# Changing an antibody Fv against OsmY

The target was osmotically-inducible protein OsmY from an unclassified Rhizobium.

Target sequence: MPVRERHLQLVHSRPANAADLESEVSASLHRAGDIDATYIFVSAHEGDVTLAGWVPLYTQIERAADVAWGVGGVRHVLNELSCSL

Starting Fv, numbered sequentially along each chain: VH: EVQLQESGPSLVKPSQTLSLTCSVTGDSVTYYSWSWIRKFPGNKLEYMGYIIGERFTFYHPSLKSRISITRDTSKNQYYLQLNSVTTEDTATYYCARSFMAYWGQGTSVTVSS VL: DIVLTQSPATLSVTPGDSVSLSCRASQSVSNLLHWYQQKSHESPRLLIKYANKLLSGIPSRFSGSGSGTDFTLSINSVETEDFGMYFCQQTFTHPTTFGGGTKLEIK

The predicted pose of the binder on its target:
């Protein structure tokens, strides 16, 4: 799954700071009905969002990055998730 | 210009604890994930684990019972402890940041009596 | 654990030759396969992430292809600074693993 470096600015733009961005990405992951976010750790710094930890299904690795990219203020997603069976 | 530098002993006796430090400049260990990787004689690489945030760690299962990765944000350092070492832990140890795009120079550790 | 088998173990070429290095996974890793270069007395350097995404600052003569179990790193017109070790790494499933490496050396 490629790491995305851009987002749509006109519709979803808002000011980002690291703590707010972490909270918004984490909340979005937990709200997604197709991701088990229990063991996902989110870290953000200057628009760089790191997703770390593990998910139970490999399809959730890409899905989590897509959710993160959909949050305003995200500039890069560093997806370090792996599948743990 | 993120830079990482490993430091610690080059010789450790079997059954002792290997303790290494990674000193980071150009970025803060508060952010991103911070990893340890080792390279055995014969060029075999092993990913040992990482720390992200204050205490979230993720370790290679074969090492989980004897590895600890911690950080000190005031010194901008993070650490590896590997307990109960044997000669099979002889390797060059590297620290690295997220996605392993930034690596230290590596430090050679020999475990020998 | 997912085993990554790299071949050949050693590849001897003349500068200007084009080469392909193989990495085969014991089970599918989707596109979560990454390539590193390690020159003598240096740290590894990430070249390609996600099978085919070239990192900024890496010369365009490097490229990657493949998905699933079979992956290739290609170097078009090898230059003298390209000699060294090349490793693949999968991050699809825990634990992440590396291949055994291919040594690219001057003929």
């Amino acid at each position: 799954m490629p790491v995305r470096e851009r987002h749509l600015q006109l519709v979803h733009s808002r000011p980002a700071n690291a703590a707010d961005l972490e909270s918004e990405v984490s909340a979005s992951l937990h709200r997604a009905g197709d991701i088990d976010a229990t063991y996902i750790f989110v870290s953000a710094h200057e628009g760089d969002v790191t997703l770390a930890g593990w998910v139970p299904l490999y399809t959730q690795i890409e899905r989590a990055a897509d959710v993160a990219w959909g949050v305003g203020g995200v500039r890069h997603v560093l997806n370090e998730l792996s599948c743990s069976l | 210009e993120v830079q990482l530098q490993e430091s610690g002993p080059s010789l450790v006796k079997p059954s002792q604890t290997l303790s290494l430090t990674c000193s980071v400049t150009g970025d803060s260990v508060t952010y991103y994930s911070w990893s340890w990787i080792r390279k055995f004689p014969g060029n075999k690489l092993e990913y040992m684990g990482y720390i992200i945030g204050e205490r979230f760690t993720f370790y290679h299962p074969s090492l989980k019972s004897r590895i600890s990765i911690t950080r000190d944000t005031s010194k901008n350092q993070y650490y590896l402890q590997l307990n109960s070492v044997t000669t099979e832990d002889t390797a060059t140890y590297y620290c690295a940041r997220s996605f392993m795009a930034y690596w230290g120079q590596g430090t050679s550790v020999t475990v020998s009596s | 654990d997912i085993v990554l088998t790299q071949s050949p173990a050693t590849l001897s070429v003349t500068p200007g030759d084009s080469v392909s290095l193989s990495c085969r996974a014991s089970q599918s890793v989707s596109n979560l396969l990454h390539w590193y270069q390690q020159k003598s007395h240096e740290s590894p350097r990430l070249l390609i992430k996600y099978a085919n995404k070239l990192l900024s600052g890496i010369p365009s003569r490097f490229s990657g292809s493949g998905s699933g179990t079979d992956f290739t790193l290609s170097i078009n017109s090898v230059e003298t600074e390209d000699f060294g070790m090349y490793f693949c790494q999968q991050t699809f499933t825990h634990p992440t693993t590396f291949g055994g490496g291919t040594k690219l050396e001057i003929k």

Nothing was measured; all structures and binding effects were computational predictions.

## Heavy-chain p.Tyr31Val/light-chain p.Phe92Tyr

For predicted binding, this pair was highly detrimental. Heavy-chain Tyr31 had rested against target His45, and light-chain Phe92 against target Tyr58. The mutant could not be placed reliably, so neither the lost ring nor the added hydroxyl could be singled out. The starting Fv remained the template.

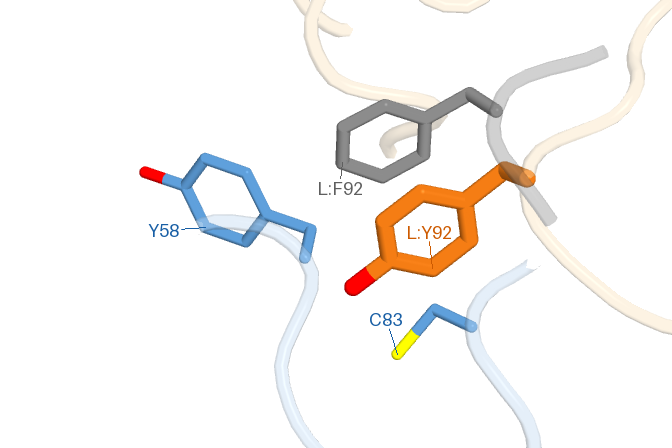
Light-chain p.Phe92Tyr, with the old side chain gray, the new one orange, and target Tyr58 and Cys83 blue. Dashes in these pictures mark polar contacts in a single prediction; the text follows the consensus of the predictions, so the two can differ.

## Heavy-chain p.Gly53Ser/p.Phe99Val

The computed verdict was detrimental. Heavy-chain Gly53 had grazed target Phe41, whereas serine made no steady contact, and neighbouring Ile52 lost target Thr50. Heavy-chain Val99 kept the backbone hydrogen bond to target Glu80 and added packing against Leu78. Extra contact did not ensure improvement, perhaps because CDR-H2 needed glycine's flexibility.

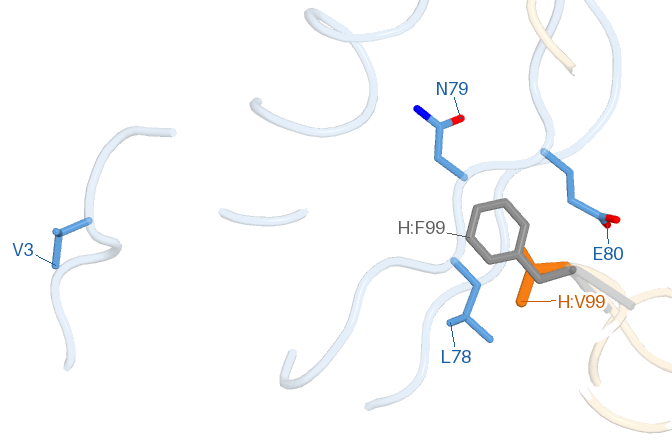
Heavy-chain p.Phe99Val beside target Leu78, Asn79 and Glu80.

## Heavy-chain p.Ser33Arg/light-chain p.Phe92Leu

This mutant behaved as an improved binder in the predictions and became the template. Heavy-chain Ser33 had hydrogen-bonded to target Glu80; arginine packed against that glutamate, bonded to its backbone and formed a salt bridge. Light-chain Leu92 preserved the packing against target Tyr58 and the backbone bond with Cys83. Charge pairing seemed the likelier explanation, although neither change was tested alone.

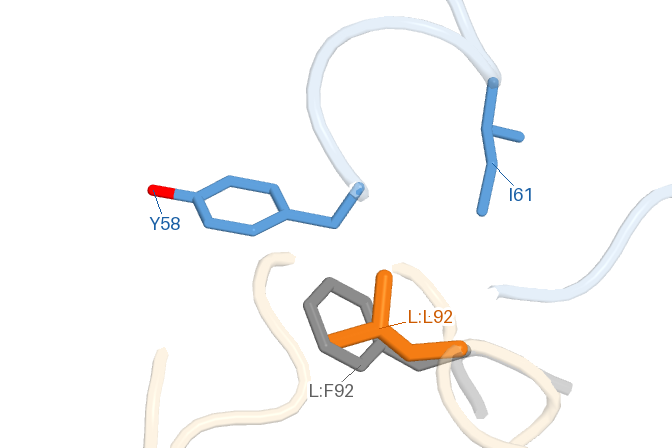
Light-chain p.Phe92Leu beside target Tyr58 and Ile61.

## Heavy-chain p.Tyr31His/light-chain p.Leu92Met

This pair was worth a look, because it severely impaired predicted binding. A smaller, more polar ring replaced the tyrosine beside target His45, and flexible methionine replaced the leucine beside target Tyr58. Either could have loosened the packing, but no dependable complex emerged to show which.

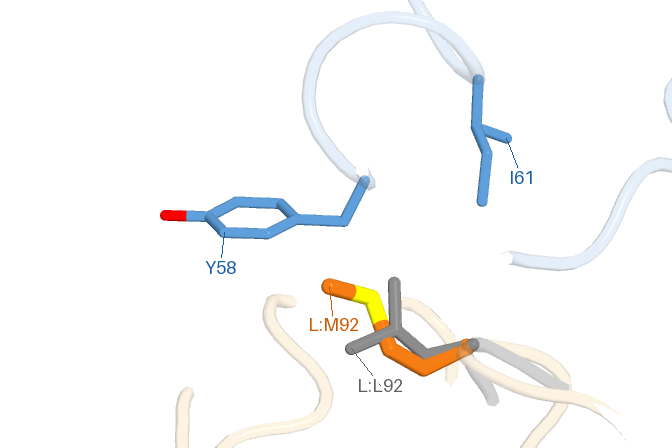
Light-chain p.Leu92Met overlaid on the template's pose, with target Tyr58 and Ile61.

## Heavy-chain p.Phe58Tyr/light-chain p.His94Leu

With these swapped in, the Fv ended up a much weaker predicted binder, with no trustworthy placement. Heavy-chain Phe58 had packed against target Trp54, where an added hydroxyl may have fitted poorly. Light-chain His94 had bonded to target Cys83 through its backbone, which leucine could in principle also do.

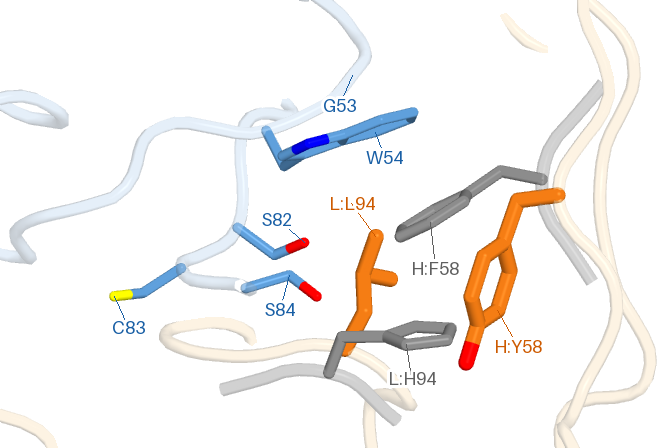
Light-chain p.His94Leu/heavy-chain p.Phe58Tyr overlaid on the template's pose, with target Trp54, Cys83 and Ser84.

## Heavy-chain p.Tyr31Gln/p.Ile52Val

Applied to the template, these changes yielded a far looser modelled binder. Heavy-chain Ile52 had covered target strand residues Phe41, Ser43, Thr50 and Ala52. Valine offered that patch less bulk, while glutamine removed the ring beside target His45. Both were plausible costs, though the mutant's position was uncertain.

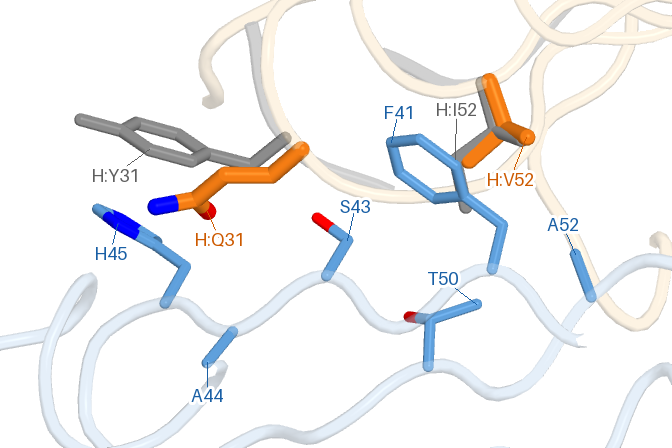
Heavy-chain p.Tyr31Gln/p.Ile52Val overlaid on the template's pose, with target Phe41, His45 and Thr50.

## Heavy-chain p.Tyr32Asn/p.Ser98Asp

As far as predicted binding went, this pair was very detrimental, leaving no convincing complex. Heavy-chain Tyr32 had packed against target His45, Asp48 and Leu78 and hydrogen-bonded to Asp48, probably beyond asparagine's reach. Heavy-chain Ser98 had brushed target Glu80, so aspartate there risked charge repulsion.

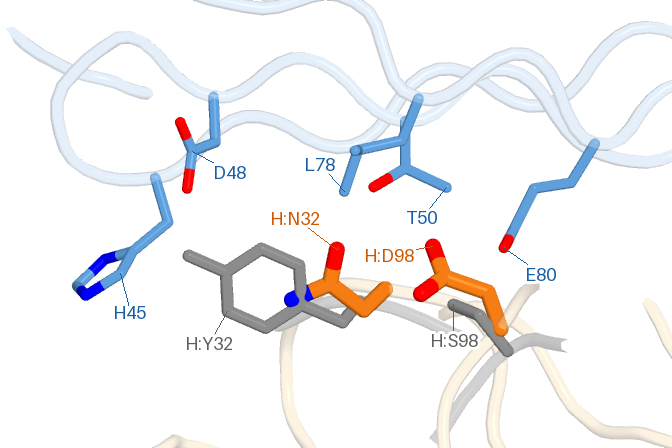
Heavy-chain p.Tyr32Asn/p.Ser98Asp overlaid on the template's pose, with target His45, Asp48, Leu78 and Glu80.

## Heavy-chain p.Tyr50Met/p.Phe58Tyr

The predicted verdict was strongly detrimental, and the binding geometry was unresolved. Heavy-chain Tyr50 had hydrogen-bonded to the backbone of target Gly53, and methionine lacked a hydroxyl for that job. Heavy-chain Tyr58 again accompanied a large loss, adding to the suspicion that target Trp54 preferred phenylalanine.

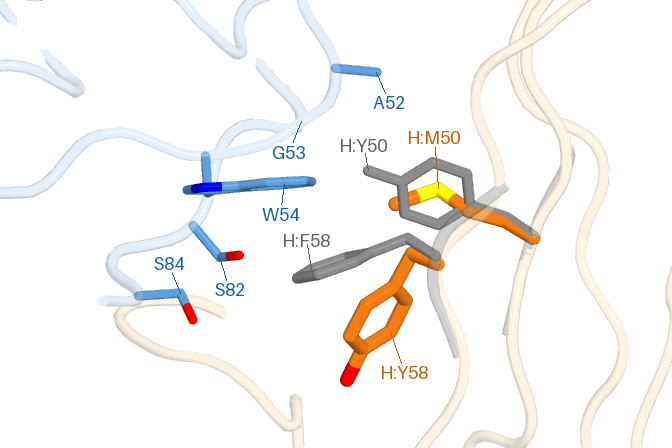
Heavy-chain p.Tyr50Met/p.Phe58Tyr overlaid on the template's pose, with target Ala52, Gly53 and Trp54.

## Heavy-chain p.Met100Leu/light-chain p.Leu32Gln

This mutant behaved as a better computed binder and became the template. Heavy-chain position 100 had no steady target contact before or after. Light-chain Leu32 had packed against Ile61 on a target helix, while glutamine only skimmed Ile61 and Leu81. The contacts did not explain the gain.

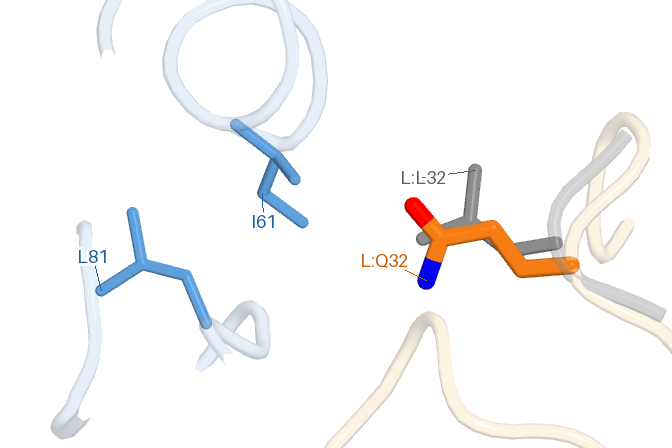
Light-chain p.Leu32Gln beside target Ile61 and Leu81.

## Heavy-chain p.Tyr50Phe/p.Phe56Tyr

These conservative changes deserved a look, because they greatly impaired modelled binding. Heavy-chain position 50 lost the hydroxyl that presumably bonded to target Gly53. Position 56 gained one on a ring that had nestled against target Tyr39, Phe41, Gly53 and Trp54. Without a reliable complex, a broken bond and crowding both remained possible.

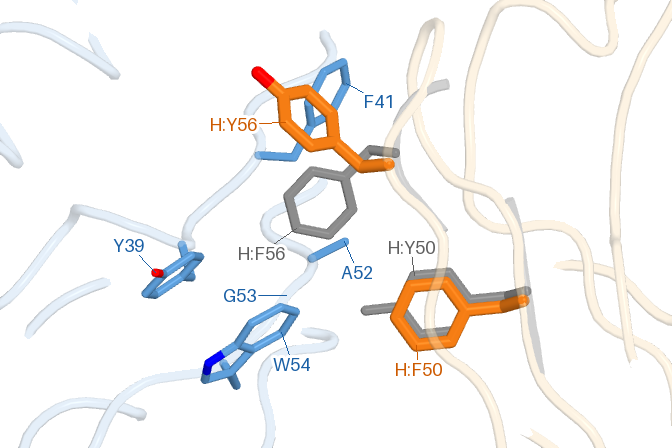
Heavy-chain p.Tyr50Phe/p.Phe56Tyr overlaid on the template's pose, with target Tyr39, Phe41, Gly53 and Trp54.

## Heavy-chain p.Ser98Asn/p.Phe99Ile

Swapping these in left a much weaker predicted binder. Heavy-chain Asn98 packed against target Glu80, which serine had only brushed, and heavy-chain Ile99 retained the backbone bond to it. The contacts gave no clear reason, though both beta-branched replacements for Phe99 had now accompanied losses, possibly by altering the loop's shape.

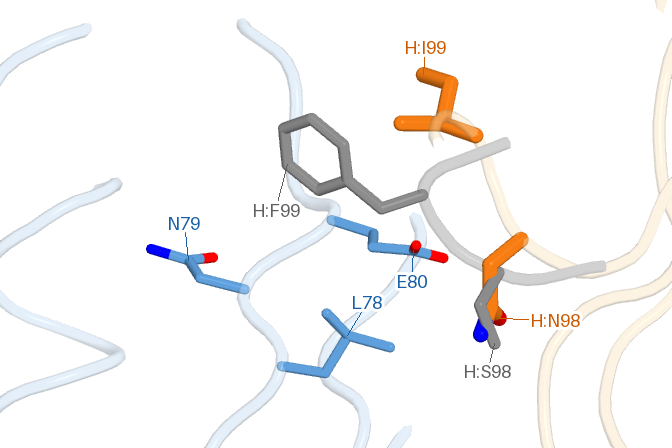
Heavy-chain p.Ser98Asn/p.Phe99Ile beside target Leu78, Asn79 and Glu80.

## Heavy-chain p.Tyr31Asp/p.Gly53Ala

On the template, this pair yielded a far looser computed binder with no settled orientation. Aspartate removed the aromatic partner of target His45, and alanine added a methyl group near target Phe41. Lost packing or a stiffer loop could each have contributed.

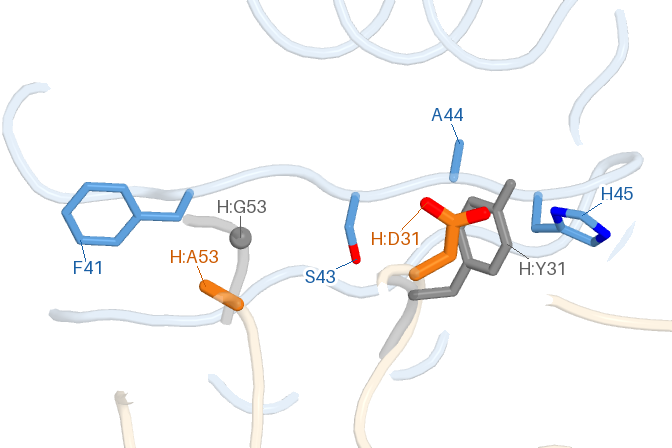
Heavy-chain p.Tyr31Asp/p.Gly53Ala with target Phe41, Ser43 and His45.

## Light-chain p.Thr93Val/p.His94Leu

For predicted binding, this pair was beneficial, and it joined the template. Light-chain Val93, like the template's threonine, only grazed target Cys83. Light-chain Leu94 kept histidine's backbone bond with target Cys83 and its packing against Ser84, while also reaching Trp54 and Ser82. Light-chain Thr91 gained a backbone bond to target Ser82, although heavy-chain Tyr32 lost its packing against target Asp48.

Leucine seemed to fit these target loops more snugly. That also pointed to heavy-chain p.Phe58Tyr as the likelier problem in the earlier mutant containing this leucine.

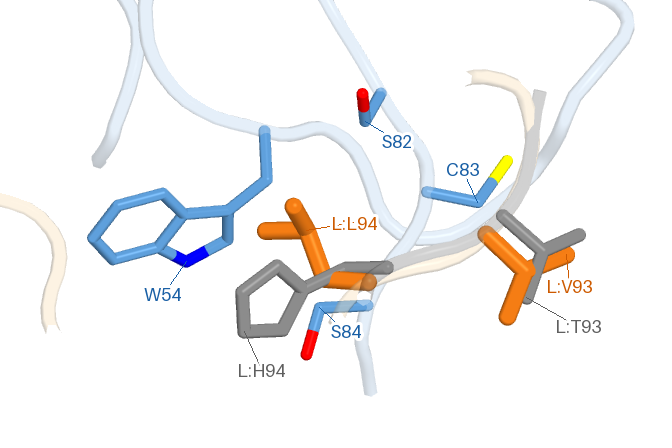
Light-chain p.Thr93Val/p.His94Leu beside target Trp54, Ser82, Cys83 and Ser84.

## Heavy-chain p.Gly53Trp/light-chain p.Leu92Phe

The modelled verdict was severely detrimental, with no credible placement. Light-chain Phe92 had already sat against target Tyr58 in the starting Fv, so suspicion fell mainly on the bulky tryptophan replacing glycine near target Phe41.

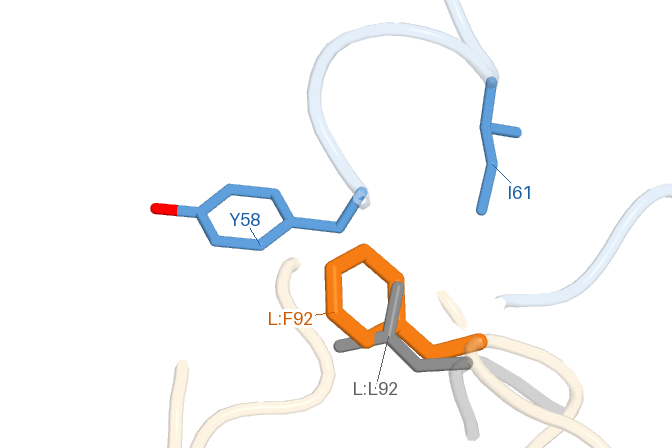
Light-chain p.Leu92Phe overlaid on the template's pose, with target Tyr58 and Ile61.

## Heavy-chain p.Tyr31Phe/light-chain p.Leu94Phe

This mutant behaved as a badly compromised binder in the predictions. Heavy-chain Phe31 still met target His45. Light-chain Phe94 kept its backbone bond but lost leucine's packing against target Trp54, Ser82 and Ser84. Light-chain Thr91 also lost its bond to target Ser82, and heavy-chain Phe56 lost target Gly53 and Trp54. This suggested a poor fit at position 94, without excluding a cost from the missing hydroxyl at 31.

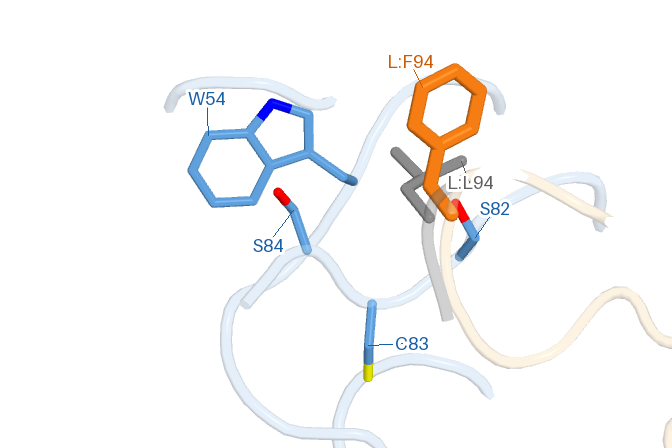
Light-chain p.Leu94Phe beside target Trp54, Ser82, Cys83 and Ser84.

## What the predictions favored

The best design carried heavy-chain p.Ser33Arg/p.Met100Leu and light-chain p.Leu32Gln/p.Phe92Leu/p.Thr93Val/p.His94Leu. It was predicted to bind far better than the start, through a confidently modelled interface.

Final sequence: VH: EVQLQESGPSLVKPSQTLSLTCSVTGDSVTYYRWSWIRKFPGNKLEYMGYIIGERFTFYHPSLKSRISITRDTSKNQYYLQLNSVTTEDTATYYCARSFLAYWGQGTSVTVSS VL: DIVLTQSPATLSVTPGDSVSLSCRASQSVSNQLHWYQQKSHESPRLLIKYANKLLSGIPSRFSGSGSGTDFTLSINSVETEDFGMYFCQQTLVLPTTFGGGTKLEIK

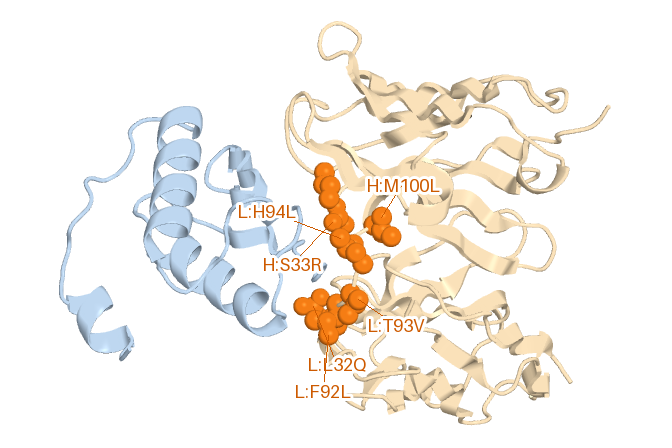
The final complex, with the target pale blue, the binder pale orange and the changed side chains as orange spheres.

On the heavy chain, the predictions favored a positively charged Arg33 facing target Glu80, tyrosines at 31 and 32 around target His45, and Tyr50 bonding to the target backbone. Hydrophobic Ile52, Phe56 and Phe58 covered the surface around target Phe41 and Trp54. On the light chain, they favored leucines at 92 and 94, packed against target Tyr58 and Trp54 respectively, with their backbones bonded to Cys83.

Because changes came in pairs, individual blame stayed tentative. Still, the predictions argued against replacing those heavy-chain tyrosines, disturbing heavy-chain Ile52, Gly53, Ser98 or Phe99, adding hydroxyls to heavy-chain Phe56 or Phe58, or putting phenylalanine at light-chain position 94.